Designing a minibinder against translation initiation factor IF-1

A phenylalanine on a loop of the target offers a broad, nonpolar ring for a binder to lean on, with hydrophobic strand residues and a polar loop nearby. The target is translation initiation factor IF-1 from Roseibacillus ishigakijimensis, and the binder is a helical minibinder of 78 residues. Every structure and binding verdict here is a prediction from a modeled interface, and none is measured.

Target sequence: MPTEPIVTTATVTSERDERTVSLALRNGKITLGHLAKASLSLRPLLTPGTRVQVEMTSFDFEKARIVKVLED

Starting binder: MSKEEIDKIVVKILKKDPEKLVEFVEKNPDYAALIAQAVLNYSDSIGPEQRKKLIEVFKKASGKHKNLYEFLANYLQP

Backbone model:
Amino acid sequence: MPTEPIVTTATVTSERDERTVSLALRNGKITLGHLAKASLSLRPLLTPGTRVQVEMTSFDFEKARIVKVLED
Amino acid sequence: MSKEEIDKIVVKILKKDPEKLVEFVEKNPDYAALIAQAVLNYSDSIGPEQRKKLIEVFKKASGKHKNLYEFLANYLQP
Repeated sequence: MPTEPIVTTATVTSERDERTVSLALRNGKITLGHLAKASLSLRPLLTPGTRVQVEMTSFDFEKARIVKVLED
Repeated sequence: MSKEEIDKIVVKILKKDPEKLVEFVEKNPDYAALIAQAVLNYSDSIGPEQRKKLIEVFKKASGKHKNLYEFLANYLQP
């Protein structure tokens, strides 16, 4: 199991709950974006169309950790 | 090796010899995440035949980075 994160970008497609949103990866595939406790302040910004930087692990393709919002 | 150098090498492999991507990861284990990142970023530019070949290469690959190869195959699947 690799310990280094795979850093990539994604776009919010829909909102789910207080800590999660659905994301589209670069090729359109859907993954679940989640916020750590320290990043909950980002949640109001995560509306459909918002671009984010995420971290993924090779262990779980279905989840991505949201680390920041990207400006267009 | 820098991220920029890894990107260049990965782009070259994707265009010419996709099967060498597994070899590149296995020879450069400290850079496995950056190599994967480059595949995510640059695989859009390859045609459907090379994409299919790349998926098959990743699915057949074994070794200590098997989870990474399965991740990449999953990403590349239509």

The binder meets the target mainly through two helices. On helix 3, Ala33, Ala36 and Leu40 rest against target Glu4, Ile6 and Thr8, respectively. Binder Gln37 hydrogen-bonds to the backbone of target Val7, while binder Asn41 and Asp44 engage target Arg26. On helix 5, Phe71, Asn74 and Tyr75 gather around the target's loop phenylalanine, Phe61.

Each trial mutates the parent sequence, meaning the best design so far, and is compared with it. Mutations carry forward only when the prediction improves.

Trial 1. Does predicted binding go down after the Leu34Thr mutation? Prediction: Yes, it falls sharply. Neither side chain at this helix 3 position keeps a steady contact with the target, so contacts do not explain the loss. Threonine is more polar than leucine and less suited to a helix, and it may unsettle the binder's own fold.

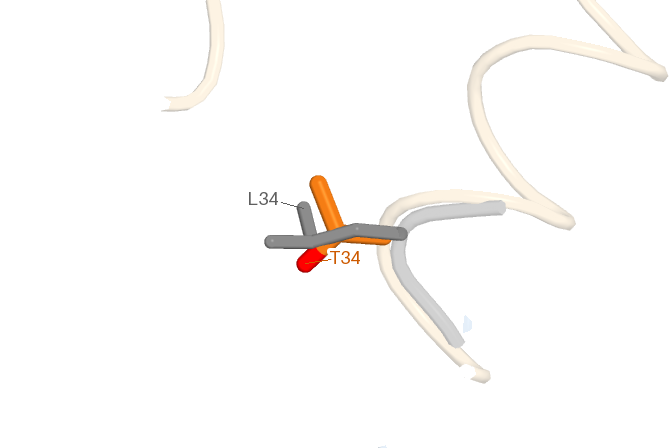
Leu34Thr is shown with the old side chain in gray and the new in orange; target residues, blue in close-ups, are too distant to be drawn here. These views use one predicted model apiece and draw its polar contacts as dashes; the text goes by what most predictions agree on, which may be fewer bonds.

Trial 2. Would you expect Asp30Phe to help the binder engage the target? Prediction: No, it should hinder engagement severely. Binder Asp30 lies in a loop and has no lasting target contact, yet the variant cannot be placed reliably on the target. Aspartate often stabilizes the start of a helix, and an aromatic ring may deprive helix 3 of that support.

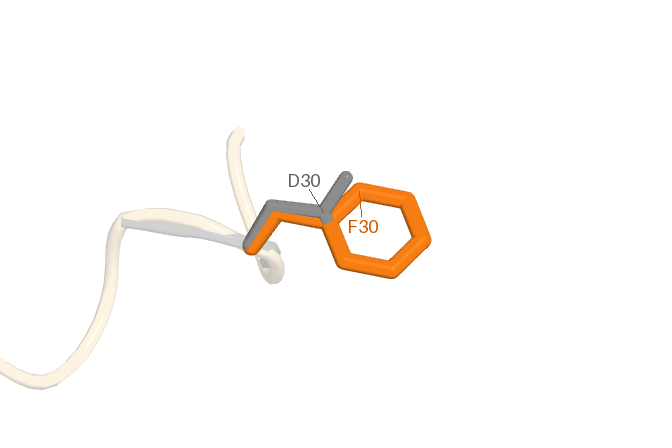
Asp30Phe is shown with the variant laid onto the parent's pose and no target residue near enough to draw.

Trial 3. Is modeled binding preserved in the Ala33Gly variant? Prediction: No, it is greatly reduced. On helix 3, alanine sits against target Glu4, whereas glycine only grazes Glu4, Pro5 and Ile6. Binder Tyr75 also loses its contact with target Phe61. Removing the methyl group probably costs both local packing and helix rigidity.

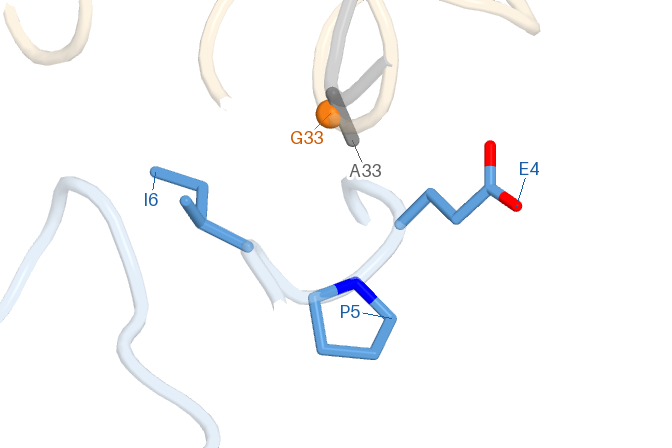
Ala33Gly appears beside target Glu4, Pro5 and Ile6.

Trial 4. Could Asp44Glu give the binder a tighter predicted hold? Prediction: No, the hold stays similar. The helix 3 aspartate forms a salt bridge with target Arg26, while the longer glutamate lies against target Asn27 instead. Binder Asn67 gains packing against target Ser58. The new contacts may offset the lost bridge, and the parent sequence keeps Asp44.

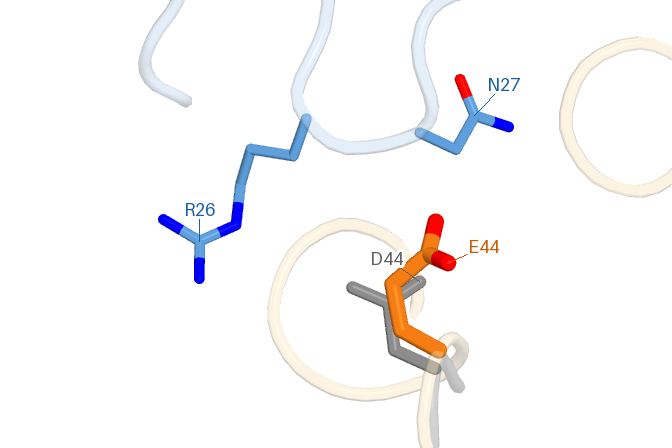
Asp44Glu is drawn with target Arg26 and Asn27.

Trial 5. Is the Gln37Val variant better, worse or tied? Prediction: Worse, by a wide margin. Binder Gln37 rests against target Val7 and hydrogen-bonds to its backbone, but with valine the complex has no dependable arrangement. Valine's side chain cannot hydrogen-bond, so it may leave a polar group on the target strand without a partner.

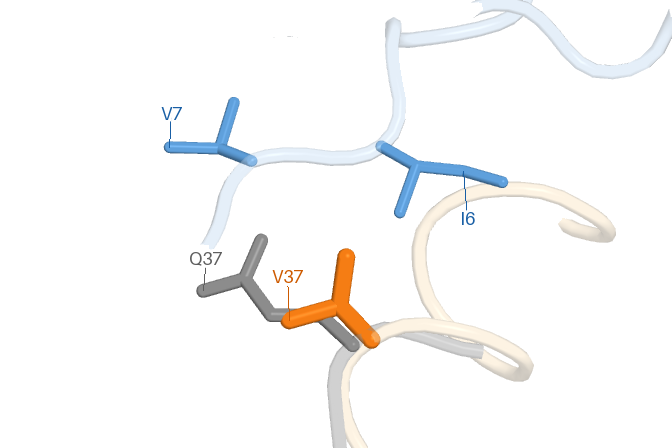
Gln37Val appears with target Ile6 and Val7.

Trial 6. Does Gln37Asp lower predicted binding? Prediction: Yes, by a great deal. The parent's hydrogen bond to target Val7 gives way to an uncertain placement of the whole binder. Polarity alone seems insufficient here, perhaps because aspartate brings a charge and, unlike glutamine, has no side-chain hydrogen to donate.

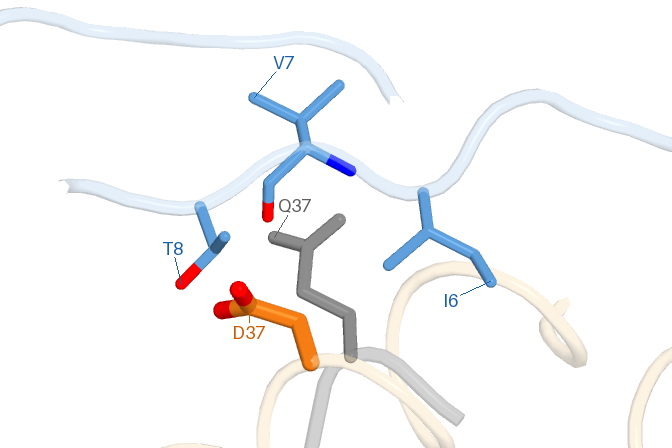
Gln37Asp is shown beside target Ile6, Val7 and Thr8.

Trial 7. Should we expect Ala32Leu to help engagement? Prediction: No, it should be a major hindrance. Neither residue at this helix 3 position touches the target consistently. The losses appear on helix 5, where binder Leu68 leaves target Ser58 and binder Phe71 leaves target Thr57 and Ser58. The bulkier leucine may alter how the binder's helices fit together.

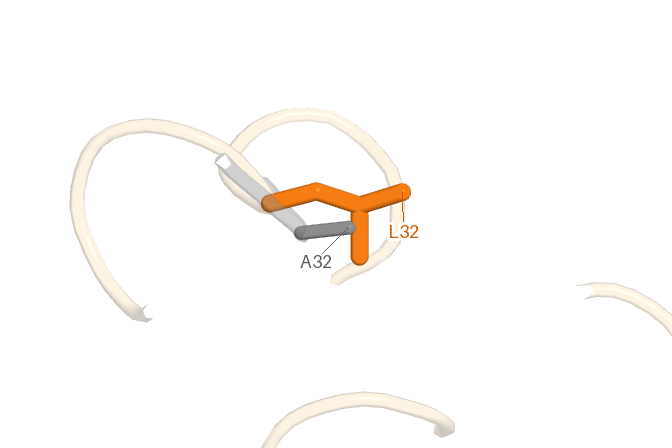
Ala32Leu is shown with no target residue close enough to draw.

Trial 8. Does the variant carrying Gln37Val and Phe71Leu preserve modeled binding? Prediction: No, binding is much reduced. In the parent, Gln37 bonds to target Val7, and Phe71 spreads across target Ile6, Met56, Thr57, Ser58 and Phe61. The variant finds no convincing position. Since Gln37Val already does badly alone, this trial says little about leucine at position 71.

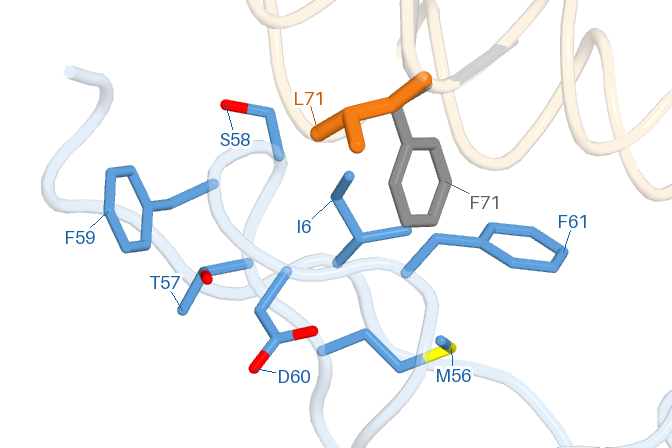
Phe71Leu, with the variant laid onto the parent's pose, is drawn among target Ile6, Met56, Thr57, Ser58, Phe59, Asp60 and Phe61.

Trial 9. Could Ala36Tyr together with Phe71Ile tighten the computed hold? Prediction: No, the hold is far looser. Binder Ala36 and Phe71 both touch target Ile6 in the parent, and the variant's contacts are too uncertain to read. Tyrosine may crowd a space that suits alanine, and isoleucine may fit poorly where the ring lay, but the effects cannot be separated.

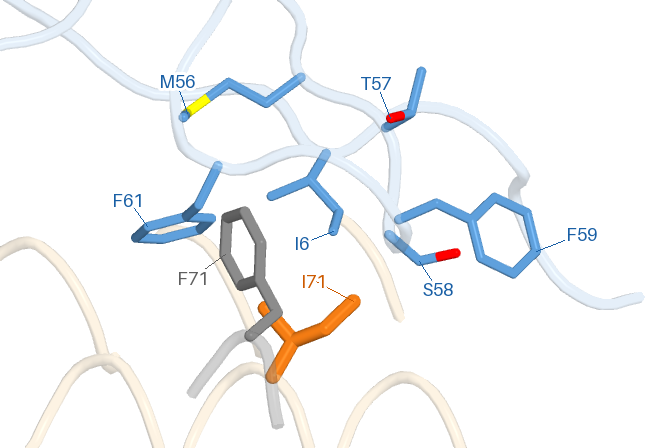
Phe71Ile appears with target Ile6, Met56, Thr57, Ser58, Phe59 and Phe61.

Trial 10. Which label fits Tyr75Asp: better, worse or tie? Prediction: Much worse. On helix 5, Tyr75 nestles against target Leu25, Asn27 and Phe61 and hydrogen-bonds with Asn27. Aspartate instead forms a salt bridge with target Arg26, and the binder shifts. Binder Leu68 gains contact with target Phe61, as does binder Asn74 with target Asn27. On helix 3, however, Ala33 and Leu40 leave target Glu4 and Thr8, and Asn41 loses its backbone hydrogen bond to target Arg26. The new charge pair seems a poor substitute for the ring's packing.

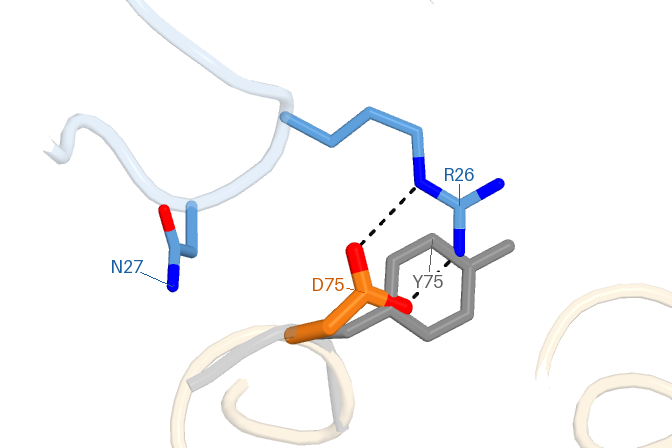
Tyr75Asp is drawn with target Arg26 and Asn27, with the old binder laid onto the new pose.

Trial 11. After Leu40Arg and Asn67Asp, does predicted binding drop? Prediction: Yes, steeply. In the parent, Leu40 meets target Thr8, while Asn67 on helix 5 just brushes target Ser58. The variant has no trustworthy docking position. Both mutations add charges that could be costly to shield from water, and neither can be blamed alone.

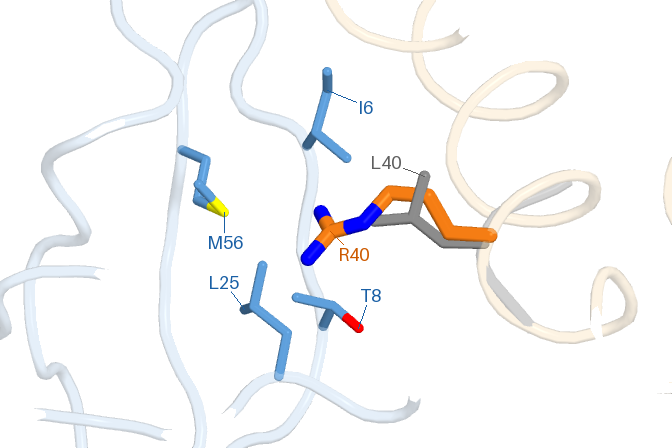
Leu40Arg, with the variant laid onto the parent's pose, appears near target Ile6, Thr8, Leu25 and Met56.

Trial 12. Would you expect Asp44Pro to aid engagement? Prediction: No, it should hinder it greatly. The parent has a salt bridge from this position to target Arg26, while the proline variant has no clear placement. Glutamate gives up that bridge with little effect, so the likelier cause is proline's rigid backbone disturbing helix 3.

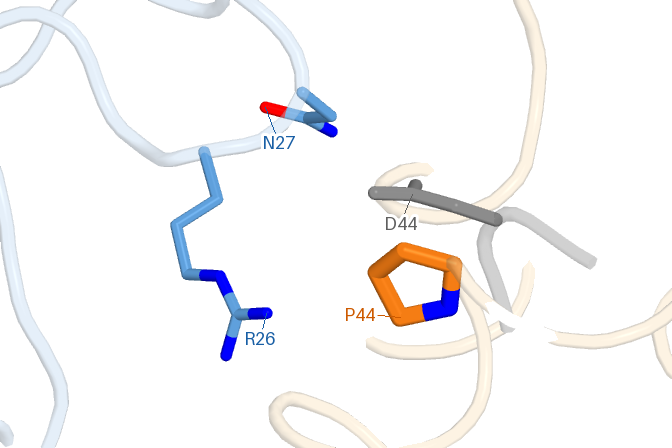
Asp44Pro is shown next to target Arg26 and Asn27.

Trial 13. Is computed binding maintained with Gln37Lys? Prediction: No, it is far weaker. Where glutamine bonds to the backbone of target Val7, lysine leaves the binder's position unresolved. Lysine can donate hydrogen bonds, but its length and charge may be ill suited to this close approach to the strand.

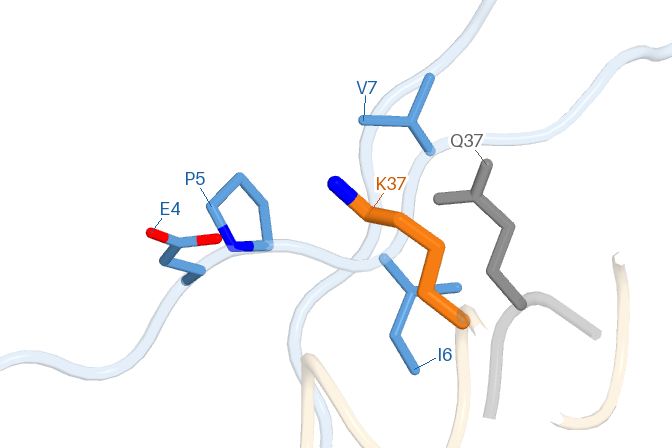
Gln37Lys appears alongside target Glu4, Pro5, Ile6 and Val7.

Trial 14. Might Tyr75Asn and Gln77Tyr give a firmer predicted hold? Prediction: No, a much looser one. The parent sets Tyr75 against target Leu25, Asn27 and Phe61, and its loop residue Gln77 makes a backbone hydrogen bond to target Lys29. No reliable complex emerges for the variant. Losing the ring at position 75 is a plausible cause, given Tyr75Asp, although Gln77Tyr may contribute.

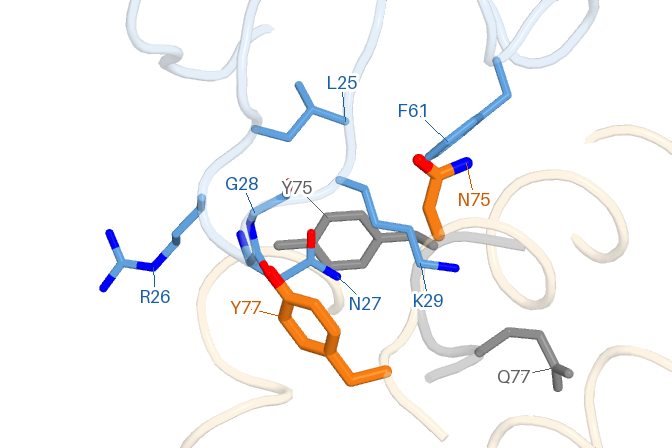
Tyr75Asn and Gln77Tyr, laid onto the parent's pose, are drawn with target Leu25, Arg26, Asn27, Gly28, Lys29 and Phe61.

Trial 15. Does Gln37Ser with Leu40Met come out better, worse or tied? Prediction: Better. On helix 3, serine keeps the hydrogen bond to the backbone of target Val7, though it gives up glutamine's packing there. Methionine takes over leucine's contact with target Thr8, and binder Leu68 gains one with target Ile6. A small, neutral hydrogen-bonding residue and a flexible nonpolar one may let the helices settle more comfortably, but the credit belongs to the pair. Both mutations enter the parent sequence.

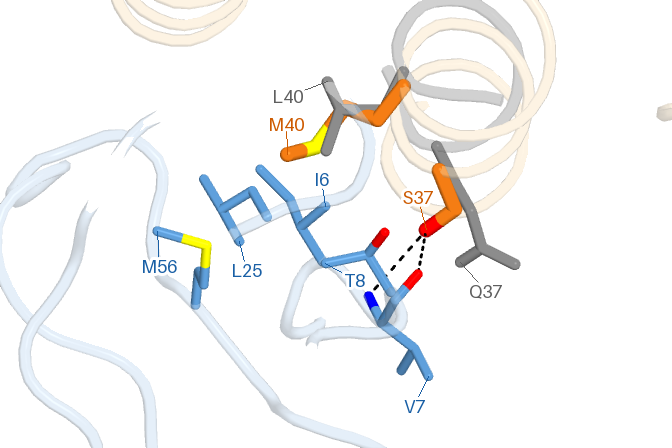
Gln37Ser and Leu40Met are shown with target Ile6, Val7, Thr8, Leu25 and Met56.

Trial 16. Does predicted binding go down after Phe71Asn? Prediction: No, it goes up instead. The helix 5 phenylalanine covers target Ile6, Met56, Thr57, Ser58 and Phe61. Asparagine retains the Phe61 contact and hydrogen-bonds to the backbone of Ser58. Binder Met40 moves from target Thr8 to target Met56 and Phe61, and binder Leu72 also reaches Phe61. Meanwhile, binder Leu68 leaves target Ile6, and binder Tyr75 loses its hydrogen bond to the backbone of target Asn27.

The smaller residue may satisfy the loop backbone while making room for methionine to cover the nonpolar surface. The earlier leucine and isoleucine could offer no such side-chain bond, though they came with other mutations and in a different parent. Asn71 joins Ser37 and Met40 in the parent sequence.

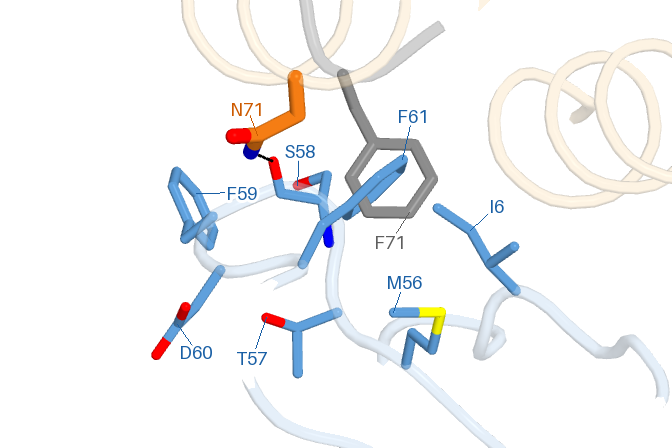
Phe71Asn appears among target Ile6, Met56, Thr57, Ser58, Phe59, Asp60 and Phe61.

Trial 17. Would you expect Met40Ala to help this binder engage the target? Prediction: No, engagement should suffer badly. Methionine reaches from helix 3 to target Met56 and Phe61, whereas alanine only skims target Thr8 and Arg26. Binder Asn41 gains contact with Thr8, and binder Asn71 bonds to the backbone of target Phe59. These gains apparently cannot replace a long side chain on the nonpolar patch, and Met40 stays.

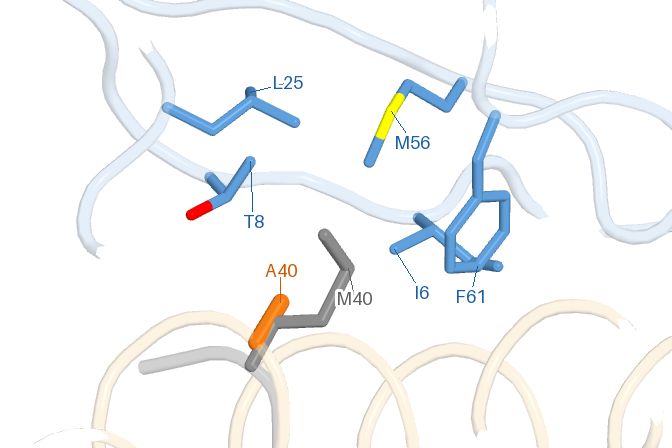
Met40Ala is drawn with target Ile6, Thr8, Leu25, Met56 and Phe61.

Trial 18. Is modeled binding preserved in the Asn67Ile variant? Prediction: Preserved and improved. In the current parent, Asn67 on helix 5 lies against target Phe59. Isoleucine keeps that contact, and binder Leu68 gains one with target Phe61. A hydrocarbon side chain is probably a better neighbor for the aromatic ring than a polar amide. Ile67 is carried forward.

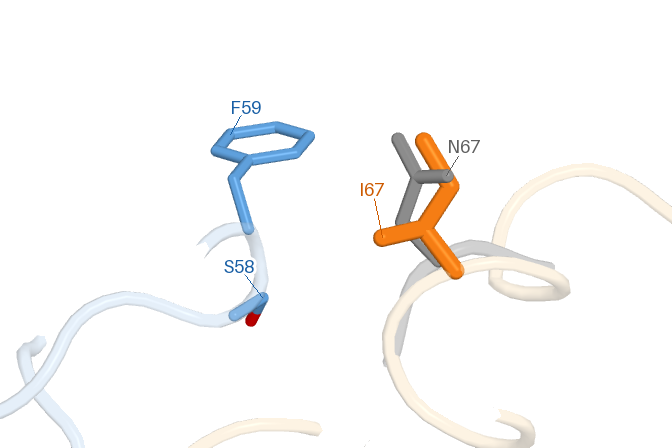
Asn67Ile is shown beside target Ser58 and Phe59.

The best design overall combines Gln37Ser, Leu40Met, Asn67Ile and Phe71Asn. It is predicted to bind far better than the starting binder, and its interface is modeled with confidence.

Final binder: MSKEEIDKIVVKILKKDPEKLVEFVEKNPDYAALIASAVMNYSDSIGPEQRKKLIEVFKKASGKHKILYENLANYLQP

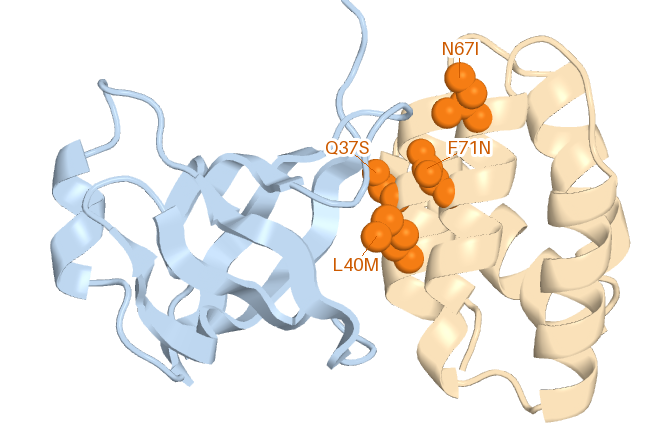
The whole final complex is shown with the target in pale blue, the binder in pale orange and the side chains that differ from the start as orange spheres.

What does this target want from a binder? The predictions favor nonpolar cover around target Phe61, supplied by binder Met40, Leu68, Leu72 and Tyr75. Position 40 does well with a long, uncharged side chain that also reaches target Met56, and position 75 with an aromatic ring that also meets target Leu25 and Asn27. At position 67, a hydrophobic residue suits target Phe59.

Where the target presents backbone, the predictions favor compact, neutral hydrogen-bonding partners: binder Ser37 for target Val7 and binder Asn71 for target Ser58, both tested only alongside Met40. Alanines at binder positions 33 and 36 fit against target Glu4 and Ile6. Binder backbone bonds to target Arg26, Asn27 and Lys29 round out the interface, and position 44 accepts either aspartate or glutamate.

The predictions argue against valine or a charged residue at binder position 37, alanine at 40 and small polar residues at 75. They also disfavor glycine at 33 and proline at 44, both in helix 3. Positions 30, 32 and 34 deserve equal care, since mutations there sharply weaken predicted binding even though the original residues make no steady contact with the target.